The starting design is a 63-residue minibinder of three helices, modelled against an HNH endonuclease from the Terrabacteria group. It spans a target helix and a neighbouring acidic loop.

Target sequence: MTRVYIQAGLRRVVYKRAGGKCEYCLLQEDDTSFTHHYEHVIPLRHGGATTANNLALACLECNLAKGTDLTTFDPLDGNITRLFSPRTDQWDEHFELKNAMIEGKTAIGRATVYFLRFNDPLRMIQRQALIRIGRYP

Starting binder sequence: NLLEALIALVGTERSTGKFDPGLAKEVLNQIKGKFPDVSDEEFDETLKEADAEVSKMMAERRR

The predicted pose of the binder on its target:
């Protein structure tokens, strides 16, 4: 399967806009050995364009967990709910950081926290360490 | 799995350069507690594997 090419200029725009952070969980690329990915917010499979308005910087874990999905369910009420979009949503409207835990404040926030596995214990251990040394968020 | 967790920890420690020995030990103990069925020997062997893998990844990123 051929990877989609994203031009260097477009990558620089997306990276600078994100400030080097995963736009889902806020992890800085410089604080990890894994490189962040340039992901399509609306996947190519679903007709998403390769443009700045449809690209986000994402850490390895969020990129793998999201895959090609746009929706999941709200764990609170079971309704089908779309995932948080870095291009159209405000992070603070949907999430709140409580120590190392990222809590969902809305159906979208809760669904995203659950589906992207923001609070897997090992991810929280990493965040807690980064908080203690003043590097997260 | 344990290897992935240790790669993440070692990678973060090396990338930031700001973990003192006490914090590093504390974080390793937290990870070990999530894998109660892993012996101390297996944990140490896996940590060596993670350290080697992080070294390889960082060498590749120098370019």
């Amino acid at each position: 399967m051929t990877r989609v090419y994203i031009q260097a200029g477009l990558r620089r725009v997306v990276y600078k806009r994100a400030g080097g952070k995963c736009e889902y969980c806020l992890l800085q690329e410089d604080d990890t050995s894994f490189t962040h990915h340039y992901e399509h917010v609306i996947p190519l499979r679903h007709g998403g364009a390769t443009t700045a308005n449809n690209l986000a910087l994402a850490c390895l874990e969020c990129n793998l967990a999201k895959g090609t999905d746009l929706t999941t369910f709200d764990p609170l009420d079971g309704n089908i709910t779309r995932l948080f979009s870095p291009r159209t949503d405000q992070w603070d409207e949907h999430f709140e950081l409580k120590n190392a835990m990222i809590e969902g404040k809305t159906a979208i926030g809760r669904a995203t926290v659950y589906f992207l596995r923001f609070n897997d214990p090992l991810r929280m251990i990493q965040r807690q360490a980064l908080i203690r040394i003043g590097r997260y968020p | 799995n344990l290897l992935e967790a240790l790669i993440a920890l070692v990678g973060t420690e090396r990338s930031t350069g700001k973990f003192d020995p006490g914090l590093a030990k504390e974080v390793l103990n937290q990870i070990k507690g999530k894998f109660p069925d892993v012996s101390d020997e297996e944990f140490d062997e896996t940590l060596k594997e993670a350290d080697a893998e992080v070294s390889k990844m960082m060498a590749e990123r120098r370019r």

Binder residues including Ala5, Phe19, Ile31 and Lys34 cover the helix's nonpolar face, formed by target Leu122, Ile125, Ala129 and Ile133, while binder Glu26 pairs with target Arg132. At the loop, binder Thr12, Ser15 and Arg61 hydrogen-bond to the backbone, and Ile7 and Met57 lie against target Phe34.

Every structure and effect described here is a computed prediction, not a measurement. Each round makes one substitution in the template, the best design so far.

The first round, D51E, ranks far higher than the start and becomes the template. The acidic side chain in the third helix grows by one methylene, but neither version keeps a contact with the target. Elsewhere, binder Lys18 comes to rest against target Arg135. Glutamate suits a helix better than aspartate and may steady the fold, though the contacts do not explain so large a gain.

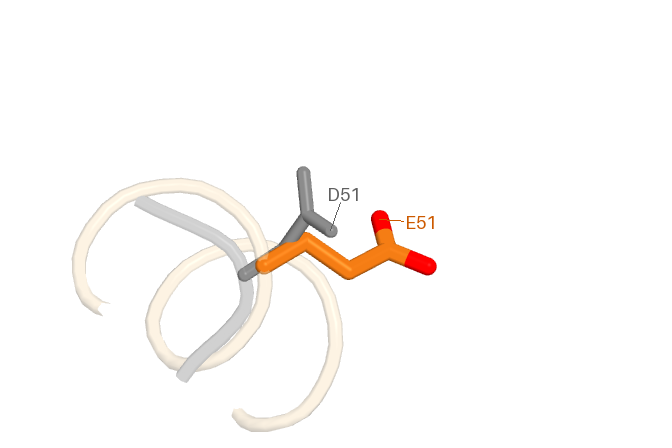
D51E, with the old side chain gray and the new one orange; target residues, blue in the close-ups, are too distant to appear here. In every panel, a dashed line is a polar contact in that particular model; the text counts only contacts that most of the models share.

A8M, in the first helix, ranks higher and is carried forward. Alanine only grazes target Phe34 and Gln126, whereas methionine lies against Leu122 and Gln126. Binder Lys34 and Phe35 lose contact with Leu122, but the long, flexible side chain probably compensates by filling space that a methyl group leaves open.

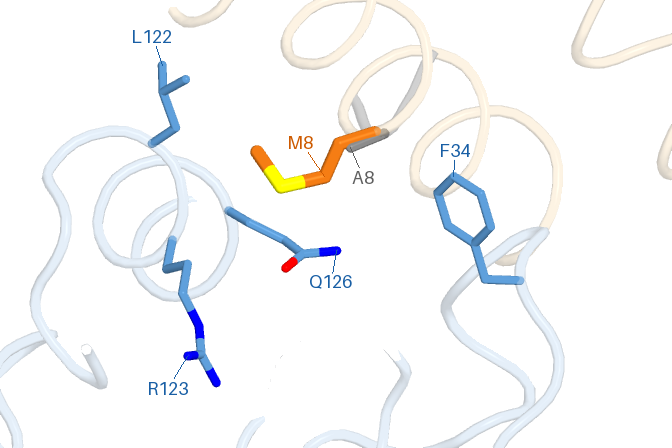
A8M beside target Phe34, Leu122, Arg123 and Gln126.

One helical turn earlier, E4Y also ranks higher and joins the template. The glutamate has no lasting partner, while tyrosine meets target Phe34 and Glu61 and hydrogen-bonds to the latter. A ring tipped with a hydroxyl appears well matched to this pairing of an aromatic and an acidic residue. Binder Leu23 also gains contact with target Ala129.

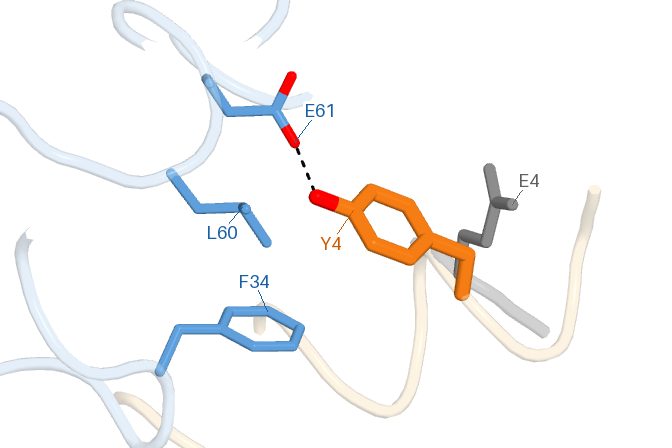
E4Y with target Phe34, Leu60 and Glu61.

R61L, in the binder's C-terminal tail, ranks far lower and is discarded. In the template, Arg61 forms a salt bridge with target Glu29, hydrogen-bonds to the backbone of Glu29 and Thr32, and leans on Thr35. Leucine offers neither the charge nor the side-chain donors, which may be why the variant cannot be placed reliably on the target.

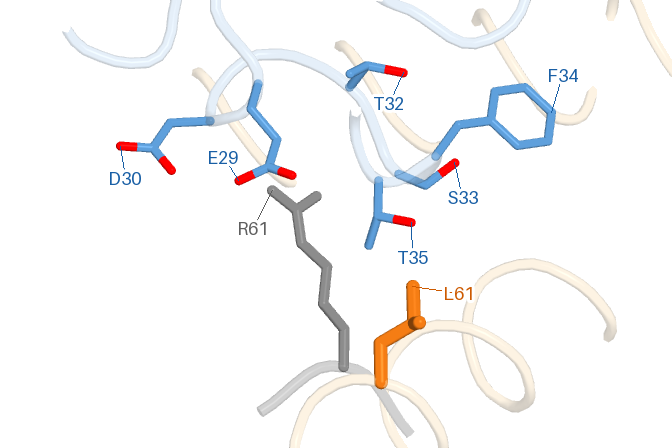
R61L laid onto the template's pose, beside target Glu29, Thr32 and Thr35.

With S15A, in the first helix, the ranking is about level and the template stays. Alanine keeps serine's contacts with target Asp31 and Thr32 but gives up the hydrogen bond to the Thr32 backbone, while binder Arg61 gains one to the backbone of target Ser33. The hydroxyl seems dispensable.

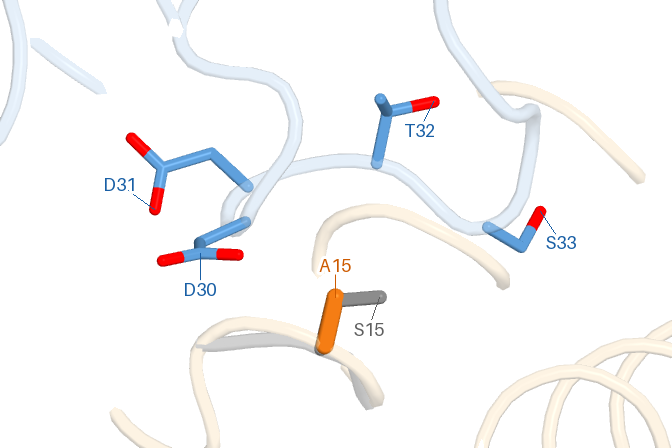
S15A against target residues Asp30 to Ser33.

P21E leaves the ranking essentially unchanged and is not kept. At this position, at the start of the second helix, neither proline nor glutamate engages the target. The bond from binder Arg61 to target Ser33 appears again, without evident benefit.

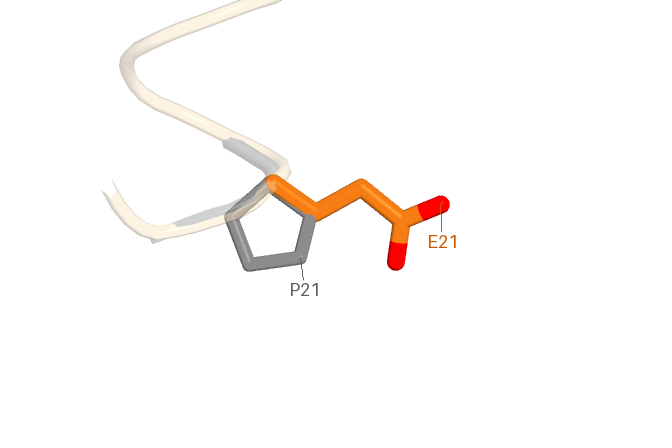
P21E, with no target residue near enough to draw.

Further along the second helix, Q30L ranks alongside the template and is set aside. Both side chains rest on target Ile125. Glutamine's methylene groups presumably supply enough nonpolar surface, leaving leucine little to add.

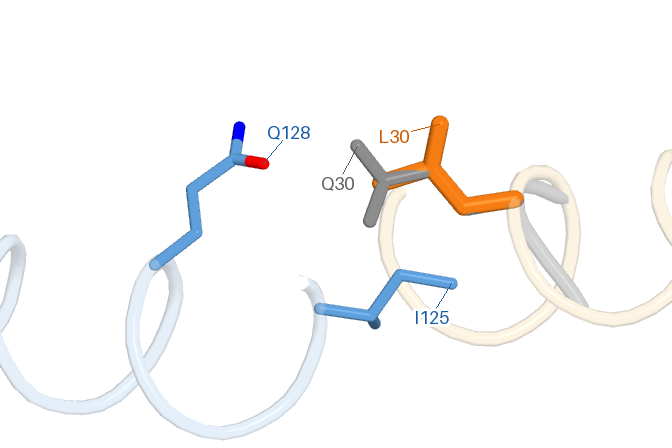
Q30L near target Ile125 and Gln128.

R61M ranks far lower, so arginine remains. Methionine is long and flexible, yet it cannot reproduce the salt bridge to target Glu29 or the hydrogen bonds to the loop backbone, and the binder's placement is again uncertain. Together, the leucine and methionine variants suggest that this site depends on arginine's charged guanidinium group.

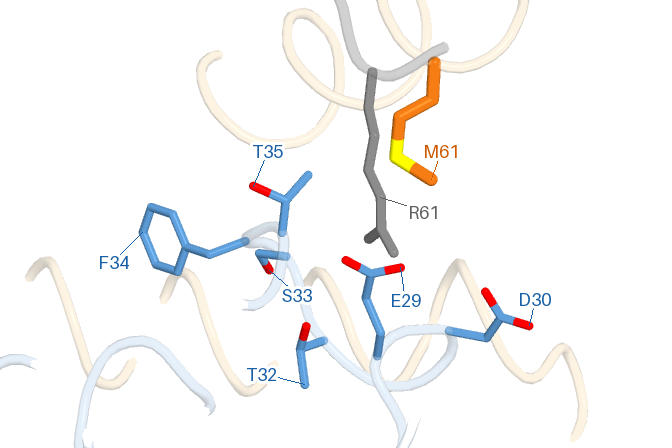
R61M beside the target loop, including Glu29, Thr32 and Thr35.

At the C-terminus, R63Q makes no appreciable difference to the rank and is not adopted. Neither residue holds a target contact, although binder Arg61 again picks up the backbone of target Ser33. The contrast with position 61 suggests that an arginine's value here comes from its partners more than from its contribution to net charge.

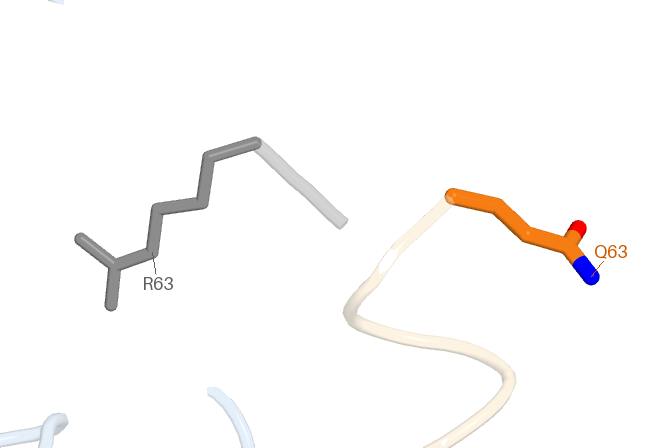
R63Q, with the old binder laid onto the new pose and no target residue within drawing range.

The reversion M8A ranks far lower, and methionine is retained. By now Met8 touches target Glu61 as well as Leu122 and Gln126, while alanine merely brushes Phe34 and Gln126. Binder Leu9 also loses its packing against target Ile125, as does binder Thr12 against Gln126, and new contacts from binder Ile31, Phe35 and Arg61 do not make up the difference. The loss exceeds the original gain from A8M, perhaps because the interface has settled around Met8 since Tyr4 arrived.

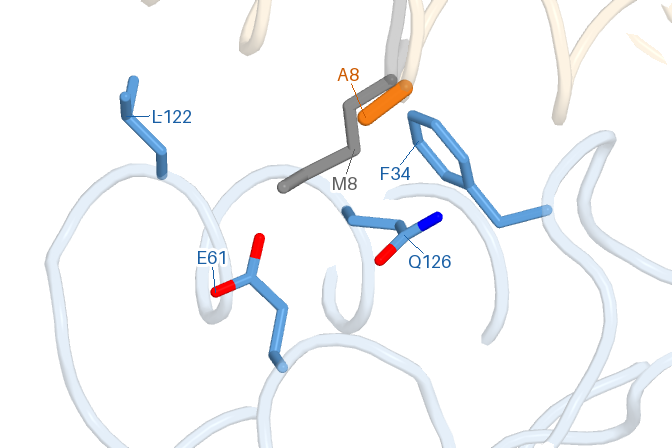
M8A among target Phe34, Glu61, Leu122 and Gln126.

S15E sends the design far lower and is dropped. Serine sits against target Asp31 and Thr32, but the variant has no dependable placement from which to read contacts. Repulsion is a likely cause, since the substitution brings a carboxylate to a target loop already carrying Glu29, Asp30 and Asp31.

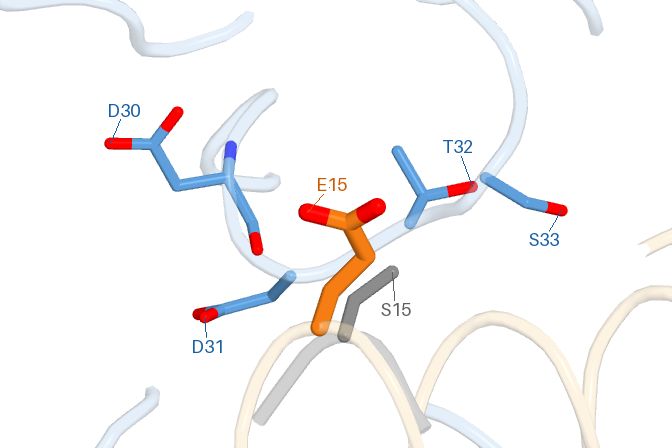
S15E laid onto the template's pose, next to target Asp30, Asp31, Thr32 and Ser33.

L9F, in the first helix, also ranks far lower and is rejected. Leucine nestles against target Ile125 and Gln126, whereas phenylalanine makes no lasting contact. Binder Thr12 and Leu23 lose their packing against target Gln126 and Ala129, respectively, and binder Ser15 loses its hydrogen bond. The larger, rigid ring apparently fits poorly and disturbs the surrounding interface.

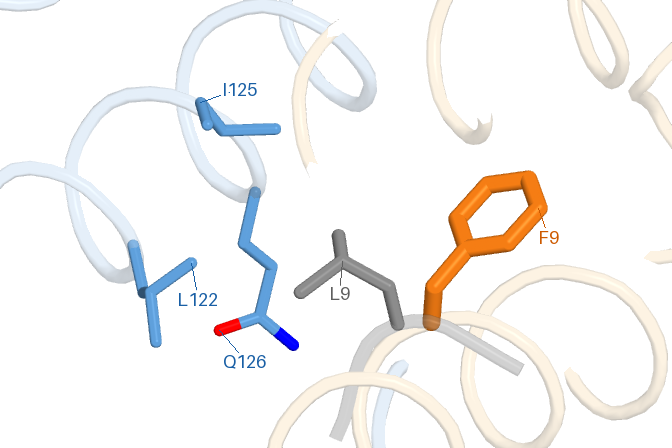
L9F with target Leu122, Ile125 and Gln126.

For K34W, in the second helix, the rank holds about steady and the template is unchanged. Tryptophan keeps lysine's contacts with target Pro121 and Ile125 and adds Leu122. Binder Tyr4 and Leu9 also reach Leu122, and binder Val27 reaches Ile125. Additional contacts thus need not mean stronger predicted binding.

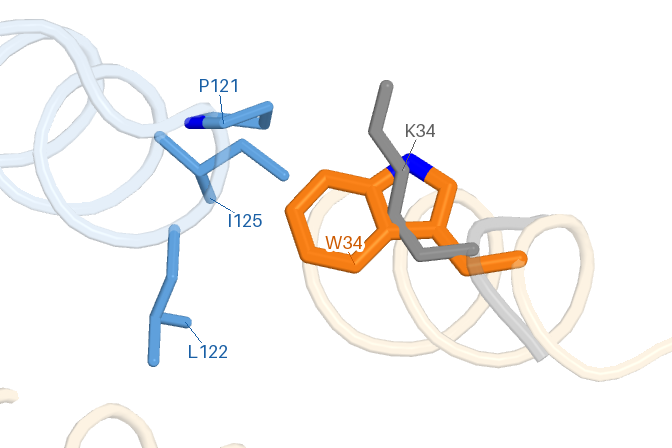
K34W over target Pro121, Leu122 and Ile125.

S15Q ranks about the same as the template, which keeps its serine. Glutamine preserves the contacts with target Asp31 and Thr32, including the backbone hydrogen bond, and extends to Ser33, whose backbone also bonds to binder Arg61. Because glutamine is nearly the size of glutamate, its acceptance points to charge, more than bulk, as the trouble with S15E.

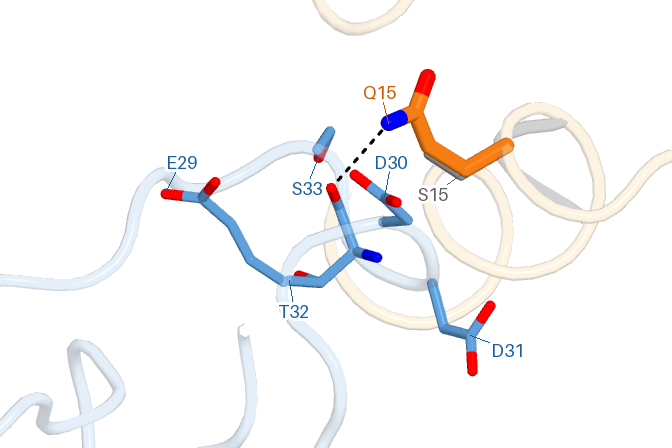
S15Q along target residues Glu29 to Ser33.

D20Y, in the loop between the first two helices, ranks lower and is not taken up. Aspartate has no regular target partner, while tyrosine hydrogen-bonds to target Arg132, so the contacts do not explain the decline. Aspartate often caps the start of a helix, and such a role may be lost here.

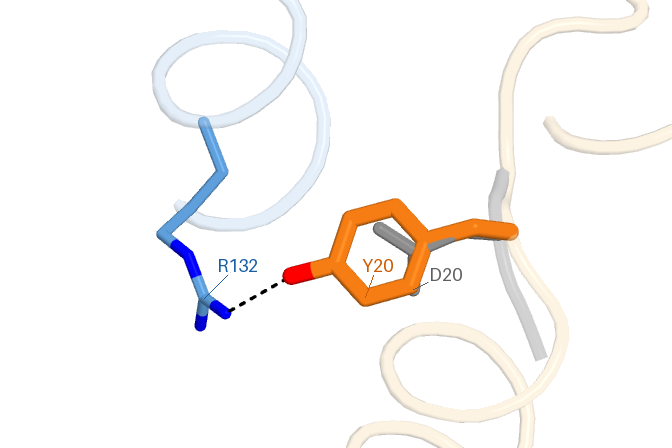
D20Y and target Arg132.

L23F, in the second helix, ranks lower as well, and leucine stays. Phenylalanine retains the contacts with target Ala129 and Arg132 and adds Ile133. No lost contact accounts for the result, although the flat ring may fit this surface less comfortably than the branched chain does.

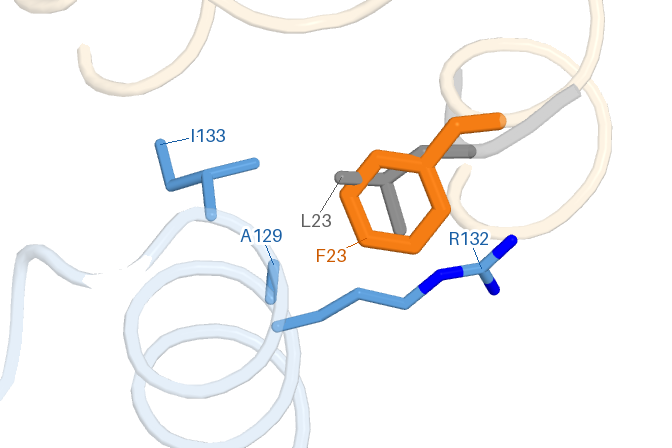
L23F facing target Ala129, Arg132 and Ile133.

The best design overall carries D51E, A8M and E4Y. It ranks far higher than the start, and its interface is predicted with confidence.

Final binder sequence: NLLYALIMLVGTERSTGKFDPGLAKEVLNQIKGKFPDVSDEEFDETLKEAEAEVSKMMAERRR

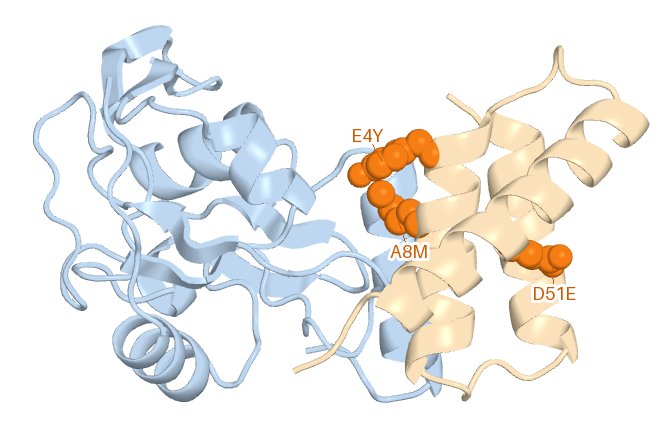
The final complex, with the target pale blue, the binder pale orange and the side chains from E4Y, A8M and D51E as orange spheres.

Against this target, the predictions favor a binder that covers the nonpolar helix with well-fitted side chains and meets the acidic loop with hydrogen-bond donors and a positive charge. On the helix side, that means methionine at binder position 8 and leucines at 9 and 23, with Tyr4 nearby spanning target Phe34 and Glu61. At the loop it means binder Arg61, along with an uncharged residue at 15, where serine, alanine and glutamine all serve. Away from the interface, glutamate is preferred to aspartate at 51, and aspartate to tyrosine at 20. Binder Thr12, Phe19 and Glu26 contact the target in both the starting and final designs, but their importance is untested.

The predictions disfavor a nonpolar replacement for Arg61, an acid at 15, alanine at 8, and phenylalanine at 23 or especially 9. Extra hydrophobic surface at 30 or 34 brings no computed advantage.